# Fitting a Minibinder to a Bacterial Acetyltransferase

The binder covered a largely helical surface on a Bacillota acetyltransferase (GNAT) domain-containing protein. The site comprised one helix and the loop leading into it, part of a second helix, and a short stretch near the amino terminus.

Target sequence: MHMIVIKEDVQLPFDQTLALFENVHWTAYTREPDILEKAIQNSLKVWTAWKGEQLVGLVRVVGDGLTIIYIQDILVLENYQRQGVGSQLLQKVLKEYQSVRQIILLTDDTDITQKFYEKNGLVQTADFQLMTYMKK

Starting minibinder, 81 residues: PSERAKEILAALQAKLAEYEADPDSNPLKNAVIDLLEKLFGEEGLNRLYAGVDNDDMPYPEAMRRAVEEEGAKAGLLPPVQ

Backbone model:
């Protein structure tokens, strides 16, 4: 099977999940694998992307599912990037939570990342006179 | 091609035309995606999102191309030129 299939409500194979985070160099999460595993378990919803039995991407969201959704992770294996996997995962979130007023995320300040979200209909908060604060 | 497939294609083409006229509508975008999946399954979705990601196509254009290519492949539409 050469198709990419998106699934939800599956048991995540944690070894493949950890490898996905390592592949995209999210080392802050991979240094604490027990915390990452619990964080995924406590998430509101996770969609996974598969090529056959290989996990090639995921999107993970937190929030109440009614007034706010925060997109915490959207990851695609490097060799599968720019093939539609990221947009398919993001659109699952946007469709599932289309009635939710706030769907927000933080992301890298790169042109590739900005283009990815903007072509999928998201806007930067600064364009709507909103600011983001974080704890250092 | 089945009569059900022809009915779904007609609904898909009609909804896509609505969406092309109102491309800021998330409900219309979602309806087109649902019909595309219903008619062409994961192959249709993969073609749509490859157009969006790989070719930087706006959603209405990527949808139109996916319908034409998958429709031709399924024998529901003429071959793509």
């Amino acid at each position: 099977m050469h198709m990419i299939v998106i699934k939800e409500d599956v048991q995540l194979p944690f070894d493949q999940t950890l490898a996905l985070f390592e592949n995209v160099h999210w080392t802050a999460y991979t240094r604490e694998p027990d915390i990452l595993e619990k964080a995924i378990q406590n998430s509101l919803k996770v969609w996974t992307a598969w090529k056959g039995e290989q996990l090639v991407g995921l999107v993970r969201v937190v929030g109440d599912g009614l007034t706010i959704i925060y997109i915490q992770d959207i990851l695609v294996l490097e060799n599968y990037q720019r093939q539609g996997v990221g947009s398919q995962l993001l659109q699952k979130v946007l469709k599932e939570y289309q009635s939710v007023r706030q769907i927000i995320l933080l992301t890298d300040d790169t042109d590739i990342t900005q283009k990815f979200y903007e072509k999928n209909g998201l806007v930067q908060t600064a364009d709507f006179q909103l600011m983001t604060y974080m704890k250092k | 091609p089945s009569e059900r497939a022809k009915e779904i294609l007609a609904a898909l083409q009609a909804k896509l035309a609505e969406y092309e006229a109102d491309p800021d509508s998330n409900p219309l975008k979602n309806a087109v995606i649902d019909l595309l999946e219903k008619l062409f399954g994961e192959e249709g979705l993969n073609r749509l999102y490859a157009g969006v990601d790989n070719d930087d196509m706006p959603y209405p254009e990527a949808m139109r191309r996916a319908v034409e290519e998958e429709g031709a492949k399924a024998g529901l539409l003429p071959p793509v030129q």

All structures and outcomes described here were computed from predicted interfaces rather than measured. Each round applied edits to the working design, the best binder so far. Edited residues always belong to the binder, and the partners they touched belong to the target.

## Round 1

Leu45, which grazed target Gln88, was changed to Phe. Predicted binding was greatly reduced. No reliable binding pose emerged, perhaps because the larger ring did not fit at the margin of the interface.

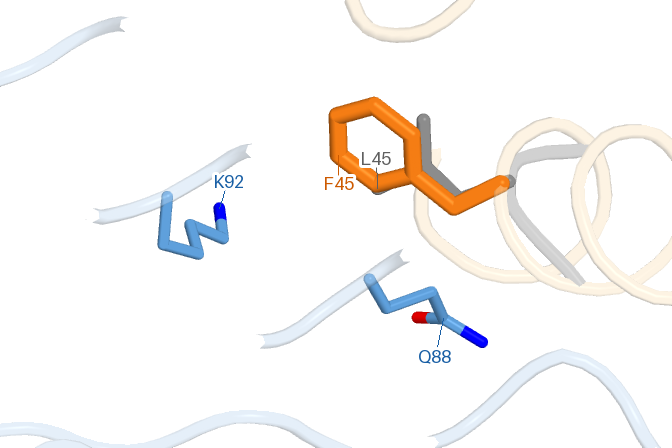
Leu45 to Phe near target Gln88 and Lys92, with the old side chain gray, the new one orange and target residues blue. Dashes in these pictures mark polar contacts in a single prediction; the text goes by what most predictions agree on, which may be fewer bonds.

## Round 2

Ala14, in the binder's first helix and without a lasting target contact, became Glu. Predicted binding was essentially unchanged, and the edit was set aside. Glu14 also found no partner, which probably explains the result, although binder Asp53 gained a backbone hydrogen bond to target Arg82.

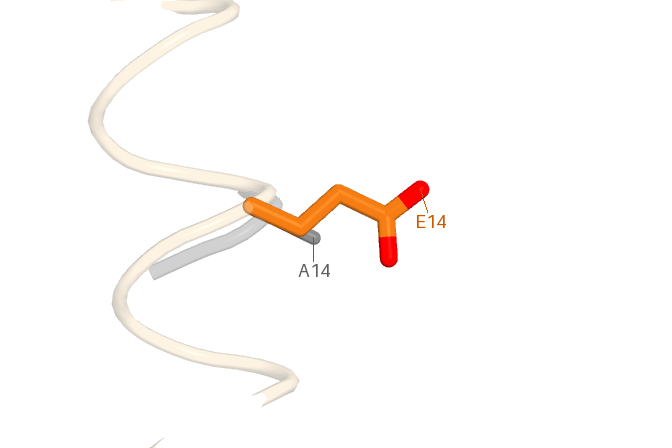
Ala14 to Glu, with no target residue close enough to draw.

## Round 3

Three edits came together: Glu42 to Val, Asp53 to Arg and Tyr59 to Met. Glu42 had rested on target Met3 and Val5. Asp53 had hydrogen-bonded to Gly84 and Ser87 and paired with Lys119, while Tyr59 had bonded to Gln91 and Asn120.

Computed binding fell sharply, and the binder could not be placed with confidence. Repulsion between Arg53 and the target's Arg82 and Lys119 was one plausible cause among several.

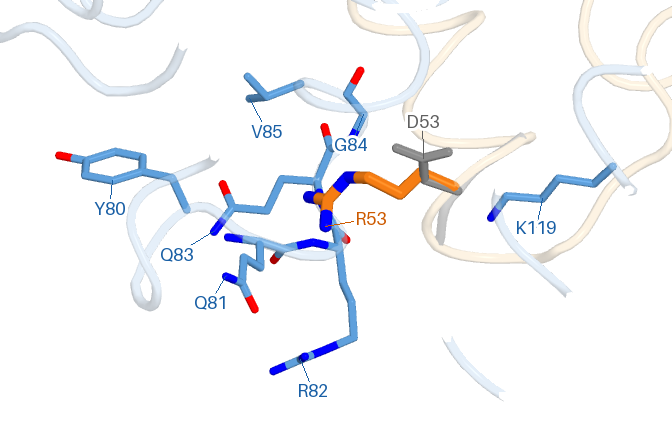
Asp53 to Arg, overlaid on the earlier pose, near target Arg82, Gly84 and Lys119.

## Round 4

Val52, which lay against target Lys119 and hydrogen-bonded to it through the backbone, became Gln. The edit was predicted to destabilize the complex severely. The pose became uncertain, suggesting that a compact nonpolar group suited the lysine's hydrocarbon stem better than a long polar one.

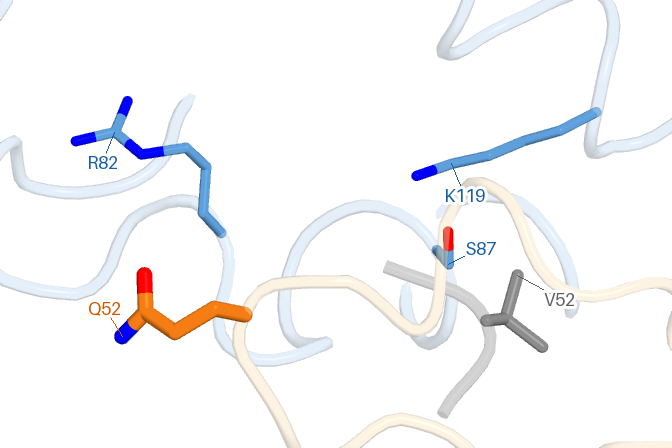
Val52 to Gln, overlaid on the earlier pose, near target Arg82, Ser87 and Lys119.

## Round 5

This round changed Lys29 to Leu, Glu42 to Gln and Asn54 to Ser. Lys29 had brushed target Gln91 and Asn120, Glu42 had covered Met3 and Val5, and Asn54 had just reached Arg82.

Computed binding stayed about level, so the starting design was retained. Gln42 added hydrogen bonds to target Ile4 and Gln88, Ser54 bonded backbone to backbone with Arg82, and Leu29 skimmed Gln91. The contacts did not explain why these bonds brought no net gain.

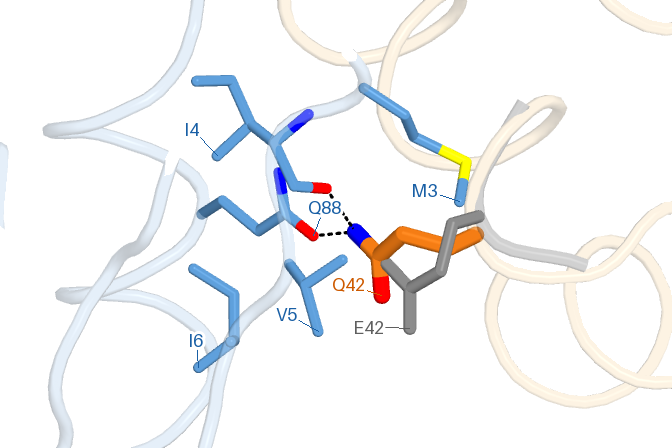
Glu42 to Gln beside target Met3, Ile4, Val5 and Gln88.

## Round 6

Asp34, the salt-bridge partner of target Lys95, was changed to Lys. Predicted binding dropped steeply. No dependable pose remained, probably because attraction had given way to repulsion between like charges.

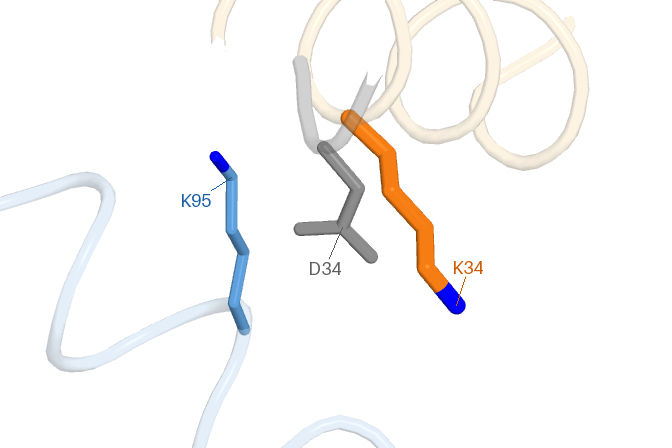
Asp34 to Lys beside target Lys95.

## Round 7

The edits were Pro27 to Tyr, Glu43 to Ile and Tyr49 to Asn. Pro27 had no steady partner, Glu43 had touched target Met3, and Tyr49 had lain across Gly84, Ser87, Gln88 and Gln91.

The combination was predicted to destabilize the complex greatly, leaving its geometry unresolved. Glycine leaves room on a helix for a broad ring, so losing Tyr49 may have mattered, though it was not tested alone.

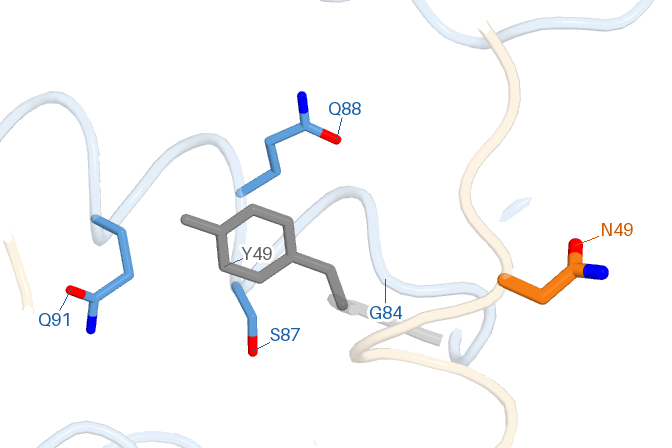
Tyr49 to Asn, overlaid on the earlier pose, near target Gly84, Ser87, Gln88 and Gln91.

## Round 8

Asn30, which leaned on target Lys95 and hydrogen-bonded to Gln98, became Glu. Computed binding went down, with no trustworthy pose. Despite the nearby lysine, partly burying a charge here may have been costly.

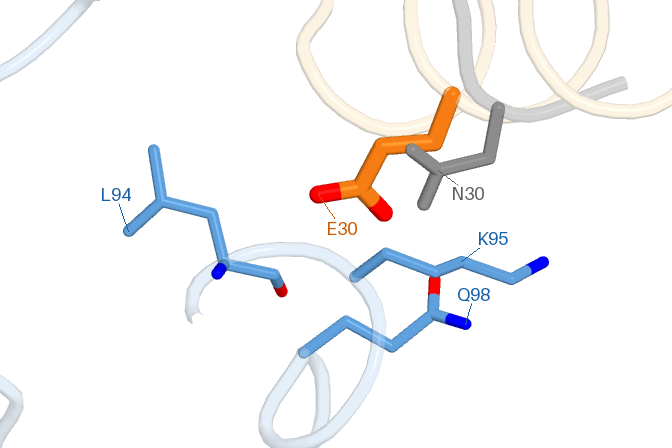
Asn30 to Glu near target Leu94, Lys95 and Gln98.

## Round 9

Asn46 to Gln accompanied Tyr49 to Phe and Tyr59 to Phe. Asn46 had hydrogen-bonded to target Gln88 and the Ile4 backbone, Tyr49 had covered the helix around Ser87, and Tyr59 had bonded to Gln91 and Asn120.

Predicted binding was reduced, and the binder's placement became doubtful. Either the longer amide or the missing hydroxyls could have upset the polar contacts.

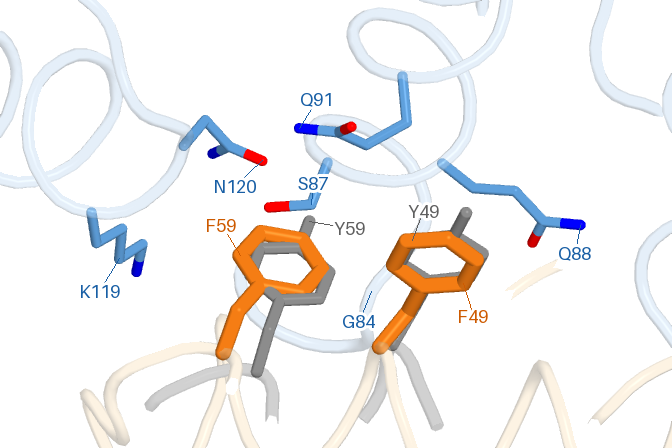
Tyr49 to Phe and Tyr59 to Phe near target Ser87, Gln88, Gln91 and Asn120.

## Round 10

Asn30, the neighbor of target Lys95 and Gln98, was next changed to Phe. Predicted binding was greatly improved, and this variant became the working design.

The ring packed against both residues and also reached target Leu94. Together with round 8, this suggested a patch that preferred nonpolar bulk to charge, since lysine and glutamine offer hydrocarbon stems beneath their polar tips. Elsewhere, binder Lys29 replaced Tyr59 in hydrogen-bonding to target Gln91, and the binder's Asp53 backbone bonded to Arg82.

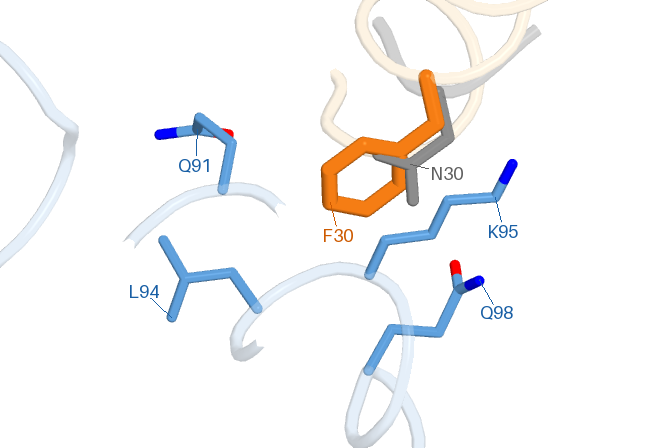
Asn30 to Phe near target Gln91, Leu94, Lys95 and Gln98.

## Round 11

Phe30 to Leu was combined with Glu42 to Asp and Val52 to Asp. The old residues had contacted the target's Leu94 patch, Met3 and Val5, and Lys119, respectively.

Computed binding went far down, and no convincing pose was found. Losing the ring or the nonpolar valine might have been responsible, but the effects could not be separated.

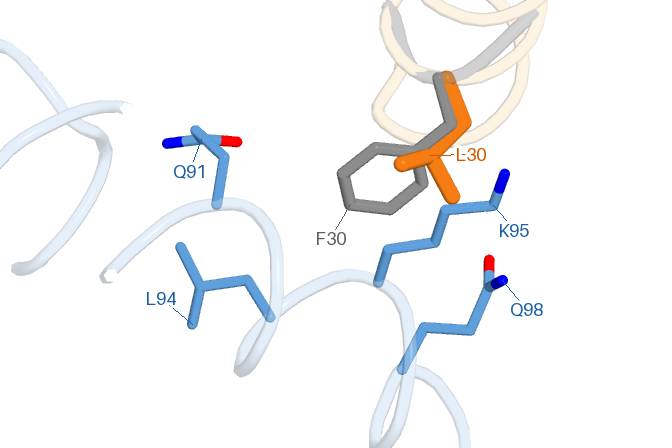
Phe30 to Leu, overlaid on the earlier pose, near target Leu94, Lys95 and Gln98.

## Round 12

This variant carried Phe30 to Val, Glu43 to Asp and Asp53 to Thr. Phe30 had covered the target's Leu94 patch, Glu43 had touched Met3, and Asp53 had engaged Arg82, Gly84, Ser87 and Lys119.

The edits were predicted to destabilize the complex strongly. New contacts could not be assigned reliably. Val and Thr branch close to the backbone and suit helices less well than many residues, which may have compounded the loss of a ring and a charge.

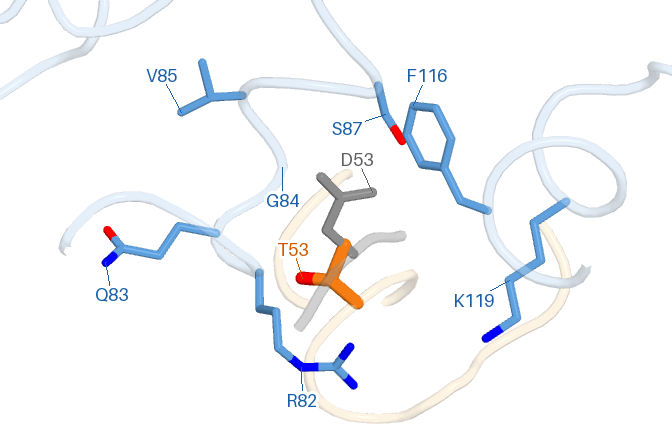
Asp53 to Thr near target Arg82, Gly84, Ser87 and Lys119.

## Round 13

Met57, a loop residue with no persistent target contact, became Leu. Predicted binding hardly moved, and the edit was not kept. Leu57 likewise had no steady partner, consistent with a mild exchange outside the main contacts.

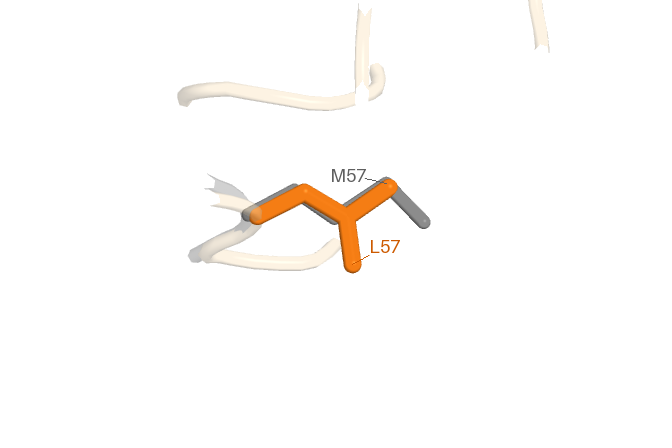
Met57 to Leu, with no target residue close enough to draw.

## Round 14

Three edits fell in the binder's third helix: Asn46 to Lys, Tyr49 to Leu and Val52 to Glu. These residues had engaged target Ile4, the helix around Ser87, and Lys119, respectively.

Predicted binding was much reduced, without a credible pose. As in rounds 4, 7 and 9, disturbing this helix face appeared costly, although no single edit could be blamed.

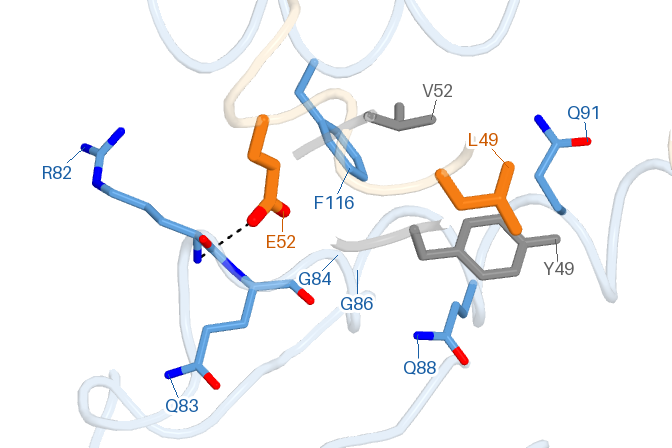
Tyr49 to Leu and Val52 to Glu near target Arg82, Gly84, Gln88 and Gln91.

## Round 15

The edits were Glu42 to Asp, Asp53 to Glu and Met57 to Leu. Glu42 had rested on target Met3 and Val5, Asp53 had bonded to Arg82, Gly84, Ser87 and Lys119, and Met57 had no regular partner.

Computed binding went up, and all three edits joined Phe30 in the working design. Asp42 kept the same partners, and Leu57 still had none. Glu53 gave up the Lys119 salt bridge and Arg82 hydrogen bond but bonded to the backbones of target Gln83, Gly84 and Ser87, as well as the Ser87 side chain. Backbone NH groups at the start of a helix welcome a carboxylate, so the longer acid plausibly helped, though this edit was not isolated.

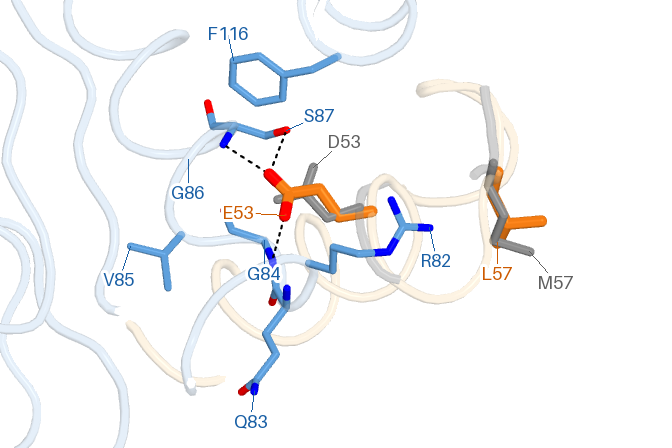
Asp53 to Glu and Met57 to Leu, with target Arg82 through Ser87 and Phe116.

## Round 16

Lys29, hydrogen-bonded to target Gln91, was changed to Asn. Computed binding fell heavily. Asn29 made no lasting contact, probably for lack of reach, although the binder's Leu57 backbone gained a bond to target Lys119. Leu had been tolerated here in round 5, but alongside other edits and before the Gln91 bond had formed.

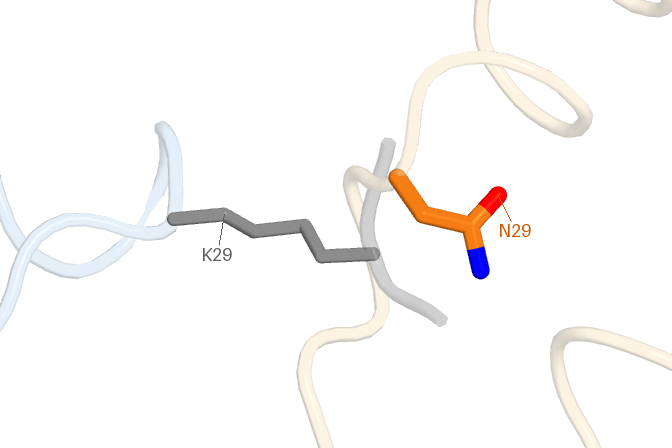
Lys29 to Asn, with the old binder overlaid on the new pose and no target residue close enough to draw.

## Round 17

Asn54, in only glancing contact with target Arg82, became Ala. The edit was predicted to stabilize the complex and was carried forward.

Ala54 formed a backbone-to-backbone hydrogen bond with Arg82, and the binder's Asp56 backbone bonded to target Lys119. Ser54 had made the same Arg82 bond in round 5 without net benefit, so alanine's preference for helices may also have contributed.

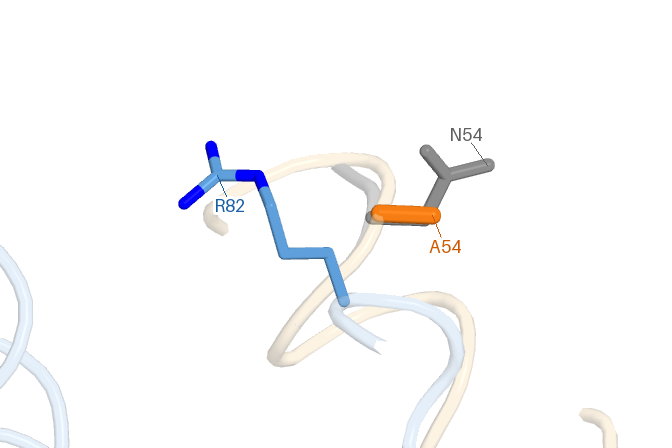
Asn54 to Ala beside target Arg82.

## Round 18

Glu53, bonded to the backbones of target Gln83, Gly84 and Ser87, was changed to Asn. Predicted binding was sharply reduced.

Asn53 retained only packing against Gly84 and a bond to Ser87. Binder Ala54 lost its Arg82 bond, while Leu57 gained a backbone bond to target Lys119. The shorter, neutral amide apparently could not replace the carboxylate.

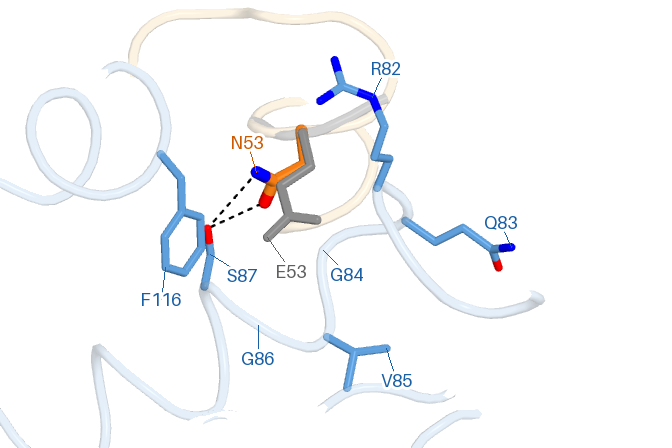
Glu53 to Asn near target Arg82 through Ser87 and Phe116.

## Round 19

Glu37 to Asp came with Asp42 to Gly and Glu43 to Ala. Glu37 had grazed target Lys92, and the other two had pressed against Met3.

Computed binding declined. Asp37 lost its contact, while Gly42 and Ala43 scarcely reached Met3. Thinner packing, or glycine's flexibility within a helix, may account for the decline.

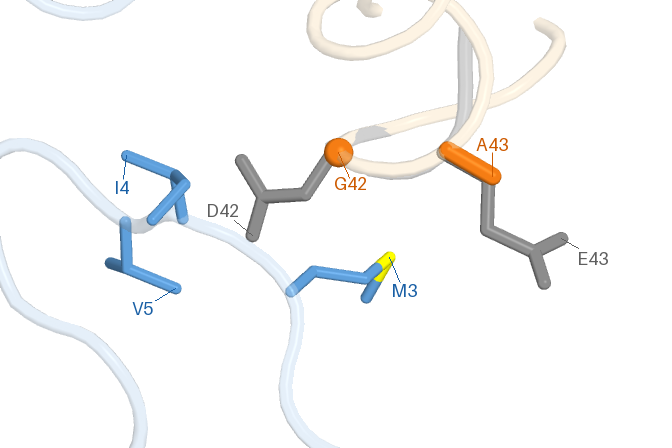
Asp42 to Gly and Glu43 to Ala near target Met3, Ile4 and Val5.

## The final design

The round 17 design ranked best overall, with predicted binding far above the start. It carried Asn30 to Phe, Glu42 to Asp, Asp53 to Glu, Asn54 to Ala and Met57 to Leu.

Final sequence: PSERAKEILAALQAKLAEYEADPDSNPLKFAVIDLLEKLFGDEGLNRLYAGVEADDLPYPEAMRRAVEEEGAKAGLLPPVQ

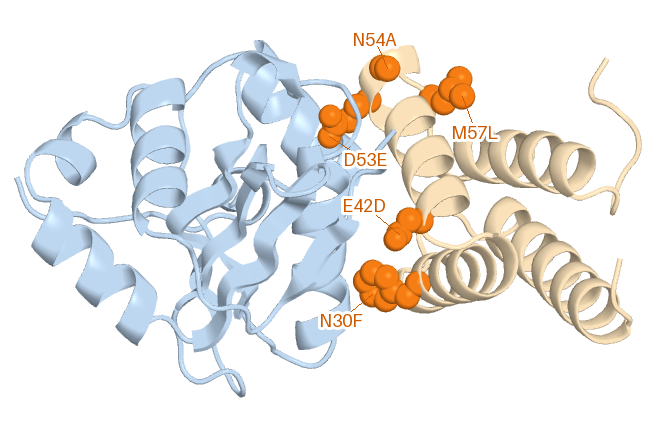
The final complex, with the target pale blue, the binder pale orange and side chains differing from the start as orange spheres.

## What this target wants

The predictions favored an aromatic ring at binder position 30, against target Leu94, Lys95 and Gln98, and a glutamate at 53, reaching the backbone around target Gly84. They also favored binder Asp34 opposite target Lys95, a long Lys29 reaching Gln91, a compact Val52 against Lys119, and a small Ala54 beside Arg82.

Combined edits gave less direct support for keeping binder Asn46 on the target's Ile4 backbone, Tyr49 across the helix, Tyr59 at Asn120, and enough side chain at 42 and 43 to cover Met3. Binder Asp56, never edited, paired with target Lys115 and Lys119 in the final model. Binder positions 14 and 57 tolerated the edits tried.

The predictions argued against a positive charge at binder position 34, an acid at 30, a bulky ring at 45, longer or charged polar groups at 52, and a short amide at 29 or 53.